Mutating a nanobody against an AraC/XylS-type protein

The surface covered by this nanobody was mostly helical, a mix of hydrophobic, polar and charged side chains. It belonged to an HTH AraC/XylS-type domain-containing protein from Prevotellaceae. All the structures and binding outcomes here were computed by a model, not measured in an experiment.

The target sequence: MQRNPQYRPDEVKSYRVRELFNRFMMLMERDFKLSRDVNYYASLMNISPKYLTNIVRQVTGHTPKVIIDQYVILQVKMQLRRTSQSIKELAWEYHFADASFFCRYFKKHTGQTPQEVRQ

The starting nanobody: EVQLQASGGGFVQPGGSLRLSCAASGATSNIILMGWFRQAPGKEREFVSAISTFPSGTHYYADSVKGRFTISRDNSKNTVYLQMNSLRAEDTATYYCAWEKLLSGSTTKTYWGQGTQVTVSS

Co-folded model of the target and the binder:
């Protein structure tokens, strides 16, 4: 395979940023139930959390924490709407300390309780 | 602002098929979820199907439609589709498309289309 030797540095930099962003998203979509911690994902990528934050902000305008939380909330909303799983079961599945902490987290991000979204 | 136009409803006999479309215009950056809800007369609005804009493109279906309905998207046209096969009388409803946009501060806003009528009757 041949590469174009006239590739400009800004084109390579943009490709690198997009590549790292896509890797973050793949890992986050794999592990979102296990970890909401930005440091966890940065460590898997062998980059600093600060560098990961810069990459994600460049692509999305949001921090990695916002992206992770929104993905978790999306998945929880869909499970609430699609299944009859109890709130305790969901909290356990997503590795929250308990149902109370899970409900507080959910309400913080949605403005509603899990019960309200299910209705 | 996001404006949604839903179309493709109509009258079909049981076992028939319809394809719904939902085209978006306006400020469509940061959309995280696109989907369909339905409301039959005298009933609460219920979730039907959704697709996320996350790279995996995860598809979601209510149990009542799983295996019969397929959601898909065309990014180049800002359009989402619902292919409805093996339609039943209980699928009769007004179908609404809804798109969810991520705002600053980790909050979201949902935009709704006007609805399109689907009637399944022998």
């Amino acid at each position: 395979m041949q590469r174009n030797p006239q590739y400009r540095p800004d084109e390579v930099k943009s490709y690198r940023v997009r590549e790292l962003f896509n890797r973050f998203m793949m890992l986050m979509e794999r592990d979102f139930k296990l970890s909401r911690d930005v440091n966890y994902y940065a460590s898997l990528m062998n980059i600093s959390p600060k560098y990961l934050t810069n990459i994600v902000r460049q692509v999305t305008g949001h921090t990695p924490k916002v992206i992770i939380d929104q993905y978790v909330i999306l998945q929880v909303k869909m499970q609430l709407r699609r299944t009859s799983q109890s709130i305790k079961e969901l909290a356990w599945e997503y590795h929250f300390a308990d149902a109370s902490f899970f409900c507080r987290y959910f309400k913080k991000h949605t403005g509603q309780t899990p019960q309200e979204v299910r209705q | 602002e996001v404006q949604l136009q839903a179309s493709g409803g109509g009258f079909v006999q049981p076992g028939g098929s319809l394809r719904l479309s939902c085209a978006a215009s306006g400020a469509t950056s940061n959309i995280i979820l696109m989907g369909w809800f339905r409301q039959a007369p005298g009933k609460e609005r219920e979730f039907v199907s959704a697709i996320s804009t996350f790279p995996s493109g995860t598809h979601y279906y209510a149990d009542s439609v799983k295996g019969r309905f397929t959601i898909s998207r065309d990014n180049s046209k800002n359009t989402v589709y619902l292919q409805m096969n093996s339609l039943r009388a209980e699928d009769t409803a007004t179908y609404y498309c809804a798109w969810e946009k991520l705002l600053s501060g980790s909050t979201t806003k949902t935009y709704w289309g006007q609805g399109t009528q689907v009637t399944v009757s022998s």

Residues are numbered sequentially along each chain, without an antibody scheme. Every mutation was made in the binder, on the best design so far, called the current lead.

1. Three changes were made to the starting binder: F54M, S56L and T58A, all in CDR2. The predicted outcome was a decline in binding. F54 had rested against target M25, M28, Y71 and L74, S56 had formed a backbone hydrogen bond with target E29, and T58 had lacked a steady partner. The mutant could not be placed with confidence. Losing an aromatic ring from that hydrophobic patch was a plausible cause, though no mutation was tested alone.

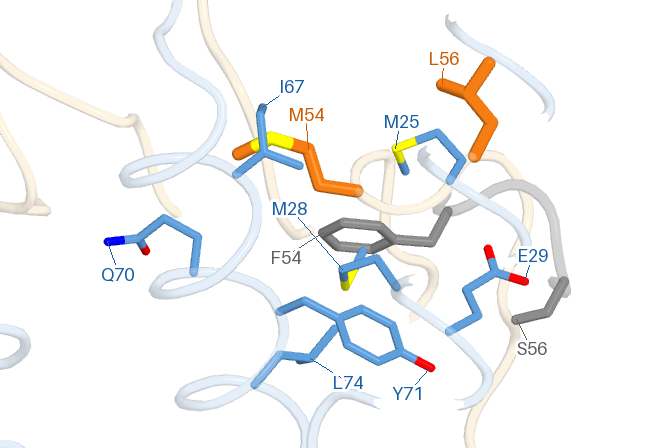
F54M and S56L are shown near target M25, M28, E29, Y71 and L74, with old side chains gray, new ones orange and target residues blue. Only one of the repeated predictions is pictured each time, with dashes for its possible hydrogen bonds; some don't hold up in repeat predictions, and the text doesn't count them.

2. L102N and S106H, in CDR3: predicted binding deteriorated sharply versus the current lead. L102 had lain against target H62, V66 and Q70, while S106 had made a backbone hydrogen bond to Q70. No reliable pose emerged afterward. Polar asparagine may have been a poor substitute for leucine's greasy surface, or histidine may have been too bulky.

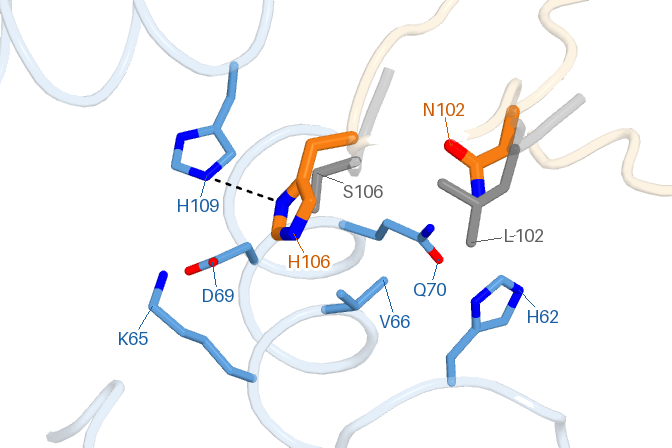
L102N and S106H are shown with target H62, V66, D69 and Q70.

3. With S106D and T108V in place in CDR3, predicted binding rose, and this mutant became the current lead. Position 106 traded its backbone hydrogen bond to target Q70 for a hydrogen bond to H62 and packing against V66. T108 had only grazed target Q70 and K77, whereas valine settled against Q70. Aspartate is a good hydrogen-bond partner for histidine, and valine replaces threonine's hydroxyl with a methyl, so either could have helped.

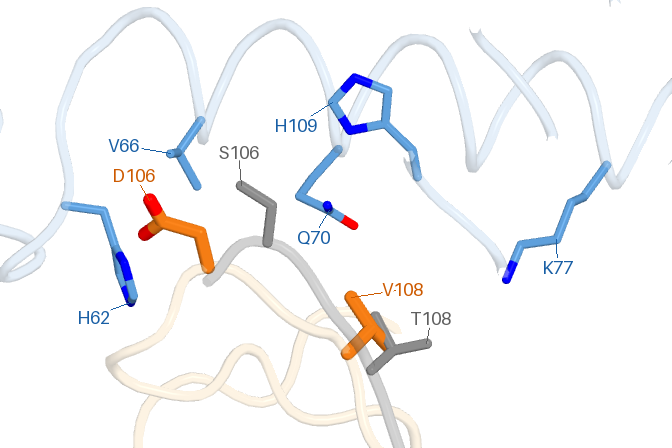
S106D and T108V are shown with target H62, V66, Q70 and K77.

4. By the model's reckoning, the D106F mutant was a far weaker binder than the current lead. The aspartate had hydrogen-bonded to target H62 and touched V66, but with phenylalanine the binder's position became uncertain. A large nonpolar ring cannot supply that side-chain bond, which suggested that this CDR3 site preferred something small and polar.

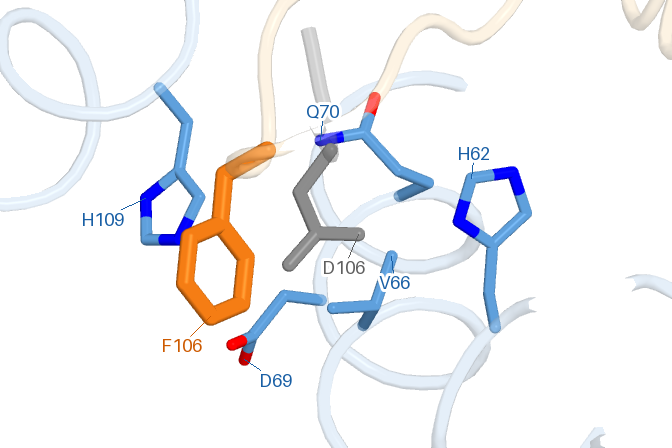
D106F is shown beside target H62, V66, D69 and Q70.

5. The takeaway for V108P, also in CDR3, was that modelled binding deteriorated greatly. Valine had leaned on target Q70, and the proline mutant gave no trustworthy complex. Proline restricts the backbone and removes its amide hydrogen, so an altered loop shape may have mattered more than the contact itself.

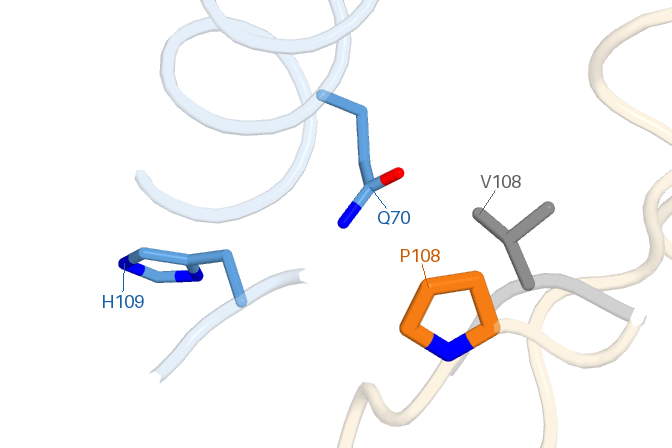
V108P is shown with target Q70 and H109.

6. Swapped into the current lead, the CDR1 mutation I32L boosted predicted binding and was kept. Isoleucine had scarcely reached target Q70, while leucine packed against it. Elsewhere, binder N30 gained a hydrogen bond to the backbone of target T60, and binder Y60 met target L74. Moving the side-chain branch one carbon outward apparently let the surfaces fit more closely.

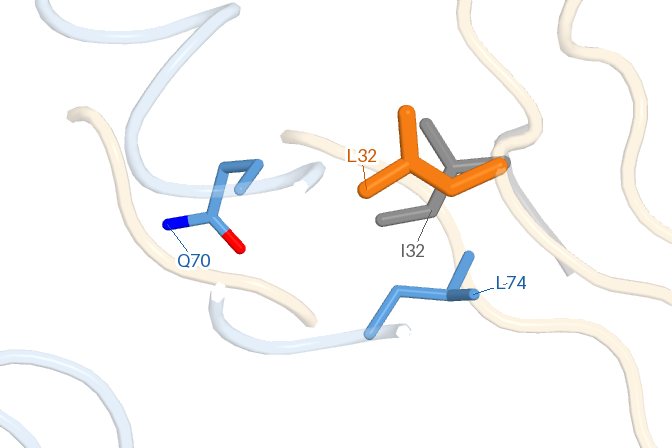
I32L is shown with target Q70 and L74.

7. The binder next received L32I in CDR1, P55F in CDR2 and D106S in CDR3. The outcome was a large decline in computed binding. Position 32 drew back from target Q70, and position 106 kept target V66 but lost its bond to H62. P55 had touched target M25 and E29, whereas F55 spread over M25, M28, Q70, Y71 and L74. Binder F54 left target M25 and M28 and reached I67, and binder N30 lost its bond to target T60. Because two earlier mutations were reversed at once, the decline could not be pinned on the new ring.

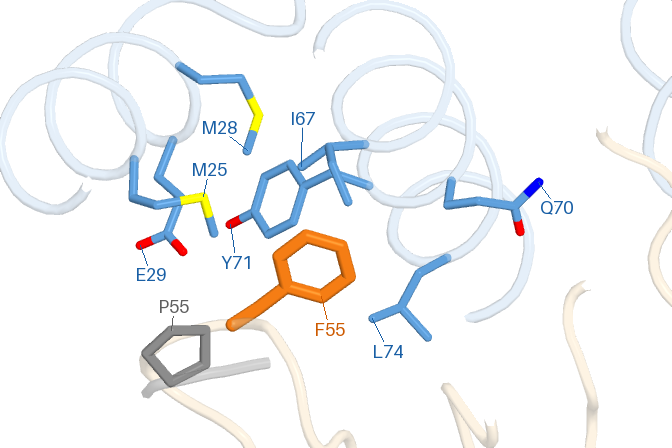
P55F is shown with target M25, M28, Q70, Y71 and L74, the old binder laid onto the new pose.

8. L102K and V108R, in CDR3: expected binding fell far below that of the current lead. Leucine had covered target H62, V66 and Q70, and valine had also met Q70. The model found no convincing arrangement for the mutant. Long, positively charged side chains are costly to remove from water, and probably suited this patch poorly.

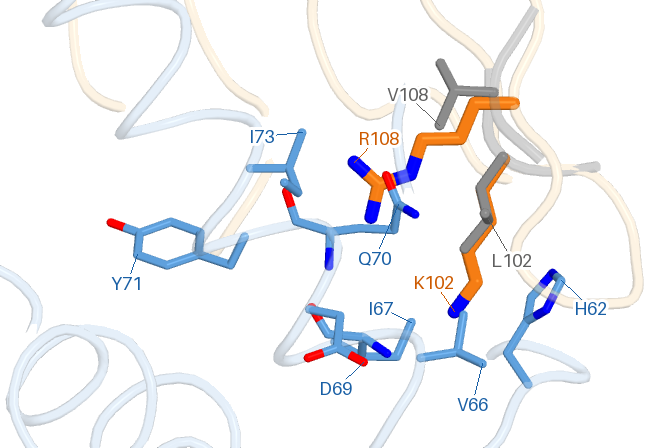
L102K and V108R are shown with target H62, V66, D69 and Q70, the mutant laid onto the earlier design's pose.

9. With L33I in CDR1, predicted binding stayed about level, and the current lead was retained. Leucine had contacted target L74, and isoleucine reached both L74 and M78. Either hydrophobic isomer seemed adequate here, and the added contact brought no clear benefit.

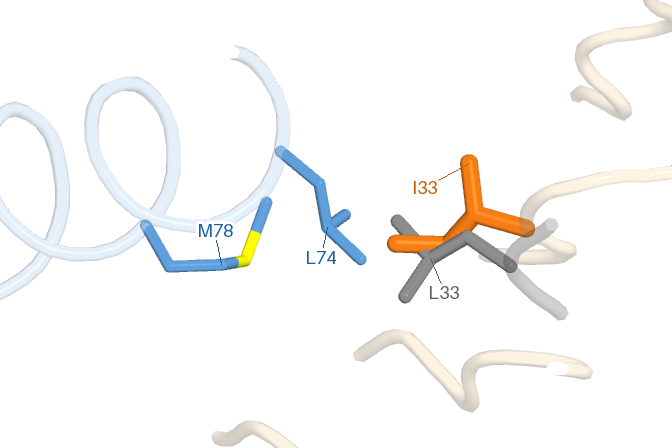
L33I is shown with target L74 and M78.

10. The mutant carrying N30G, P55F and S104T, one in each CDR, was predicted to be a stronger binder than the current lead, and replaced it. Where proline had touched target M25 and E29, F55 lay against N22 and M25 and made a backbone hydrogen bond to E29. G30 gave up the bond to target T60, binder V108 lost its packing against target Q70, and position 104 still only brushed target H62. The ring's fit along the helix may have outweighed those losses, although its effect was not isolated. The same phenylalanine had sat differently in mutant 7, so its placement appeared to depend on the accompanying mutations.

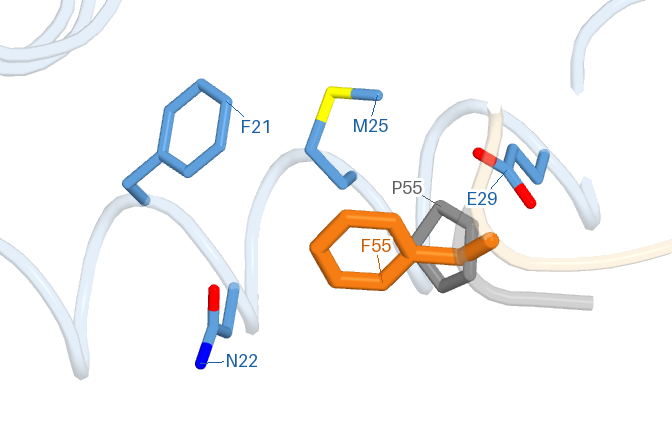
P55F is shown with target F21, N22, M25 and E29.

11. For T104D, G105S and T107S, all in CDR3, the takeaway was that computed binding improved, and all three were carried forward. Position 104 skimmed target H62 both before and after, and positions 105 and 107 had no steady target partner in either design. The contacts did not explain the gain, though an effect on loop conformation was possible.

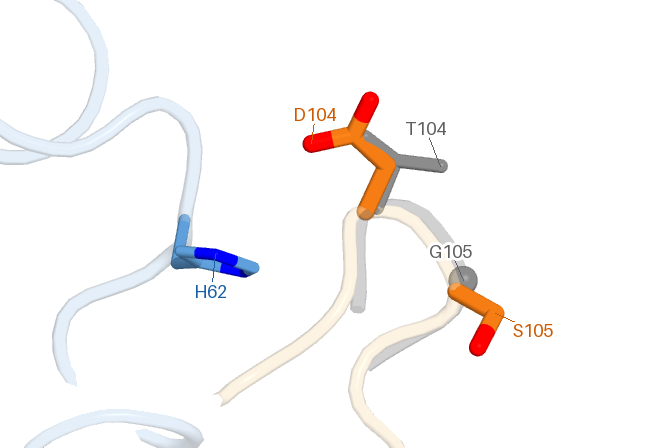
T104D and G105S are shown with target H62.

12. Introduced into the current lead, F55L and S56F in CDR2, with L103V in CDR3, severely impaired predicted binding. F55 had covered target N22, M25 and M26, both F55 and S56 had hydrogen-bonded to target E29, and L103 had made only glancing contact with target H62. The mutant had no dependable pose. Shrinking the side chain at 55 while replacing a small hydroxyl-bearing residue at 56 with a ring probably upset the fit along this helix.

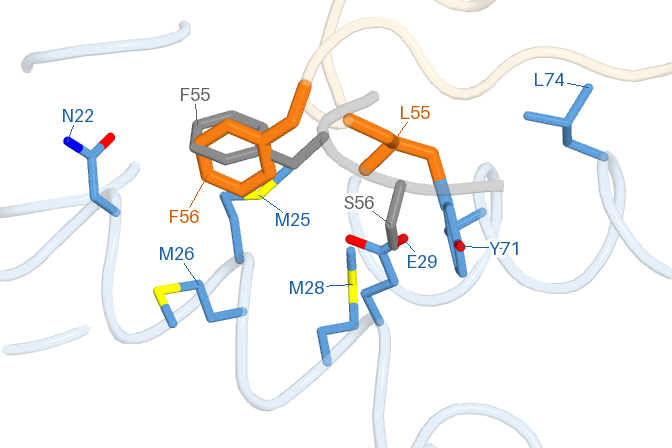
F55L and S56F are shown with target N22, M25, M26 and E29.

13. The binder was changed by L32A and L33I in CDR1 and D104N in CDR3. The modelled outcome was a decline in binding. Alanine lost leucine's contact with target Q70, I33 added target M78 to L74, and N104 formed a backbone-to-backbone hydrogen bond with target H109, where aspartate had grazed H62. The pose shifted: binder I31 met target Q70, and binder F54 exchanged target M25, E29 and Y71 for T60 and I67. Since L33I alone had been roughly neutral, suspicion fell on the shortened side chain at 32 or the lost charge at 104.

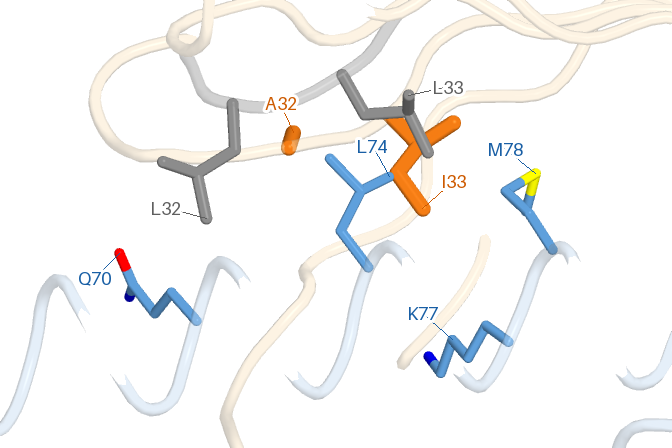
L32A and L33I are shown with target Q70, L74, K77 and M78.

14. F55L in CDR2, with L102F and D106R in CDR3: predicted binding dropped steeply against the current lead. F55 had engaged target N22, M25, M26 and E29, while L102 and D106 had shared target H62 and V66, with L102 also reaching Q70. The model could not settle on a placement afterward. Lost aromatic surface, crowding at 102 and charge reversal at 106 were all possible causes.

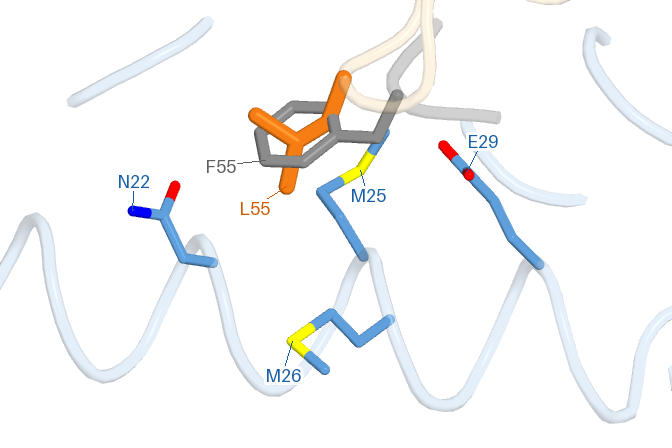
F55L is shown with target N22, M25, M26 and E29.

15. With S56R in CDR2 and L103T and D104S in CDR3, expected binding fell a long way. Serine had hydrogen-bonded to target E29; arginine kept the backbone bond and added packing and a salt bridge. Positions 103 and 104 stayed at the fringe of target H62. Binder F55 gained target M28, but binder F54 left target E29, Y71 and L74 for T60 and I67. That displacement may have cost more than the salt bridge offered, though the CDR3 mutations could also have contributed.

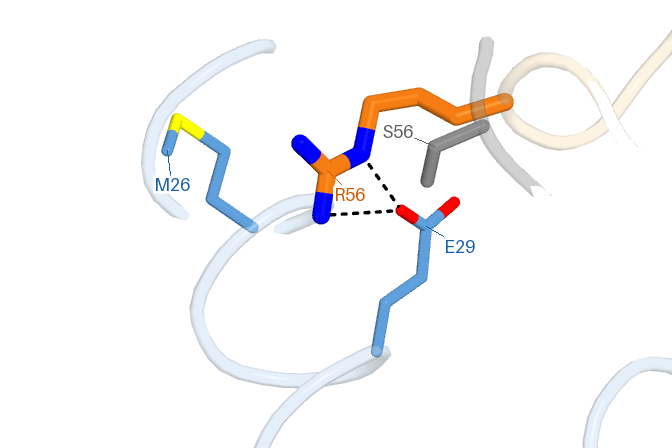
S56R is shown with target M26 and E29, the old binder laid onto the new pose.

The best design overall was mutant 11, which had a confidently modelled interface and was predicted to bind far better than the start. It carried N30G, I32L, P55F, S104D, G105S, S106D, T107S and T108V.

Its sequence: EVQLQASGGGFVQPGGSLRLSCAASGATSGILLMGWFRQAPGKEREFVSAISTFFSGTHYYADSVKGRFTISRDNSKNTVYLQMNSLRAEDTATYYCAWEKLLDSDSVKTYWGQGTQVTVSS

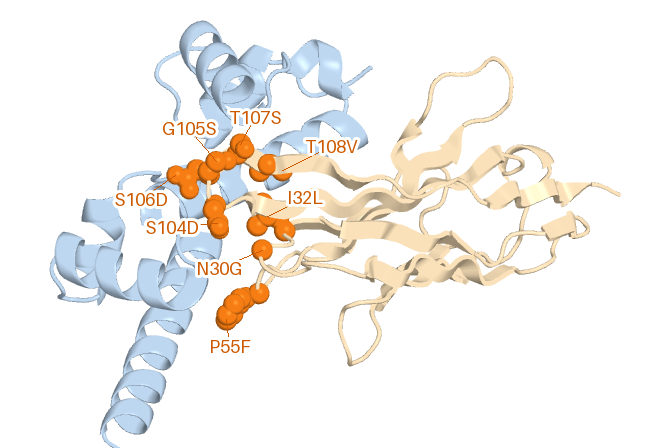
The whole final complex is shown with the target pale blue, the binder pale orange and side chains that differ from the start as orange spheres.

For this target, the predictions favored hydrophobic packing supported by well-placed polar groups. In CDR2, that meant aromatic F54 against target M25, Y71 and L74, aromatic F55 along N22, M25 and M26, and small S56 bonding to E29. In CDR1, they favored leucine at 32 against target Q70, and leucine or isoleucine at 33 against L74. In CDR3, they favored aliphatic L102 and small, acidic D106 at target H62 and V66.

Other contacts were never varied. Binder E100 formed a salt bridge with target K77, and the framework aromatics F37, F47 and Y60 together covered target L74, Q75, M78, R81 and R82. Binder K66 sat near the like-charged target R82, a possible liability left untested.

The predictions argued against proline at 108, bulky residues at 106, and combinations that put polar or aromatic residues at 102, enlarged position 56 or drew F54 away from target M25 or Y71, even when new contacts appeared in exchange.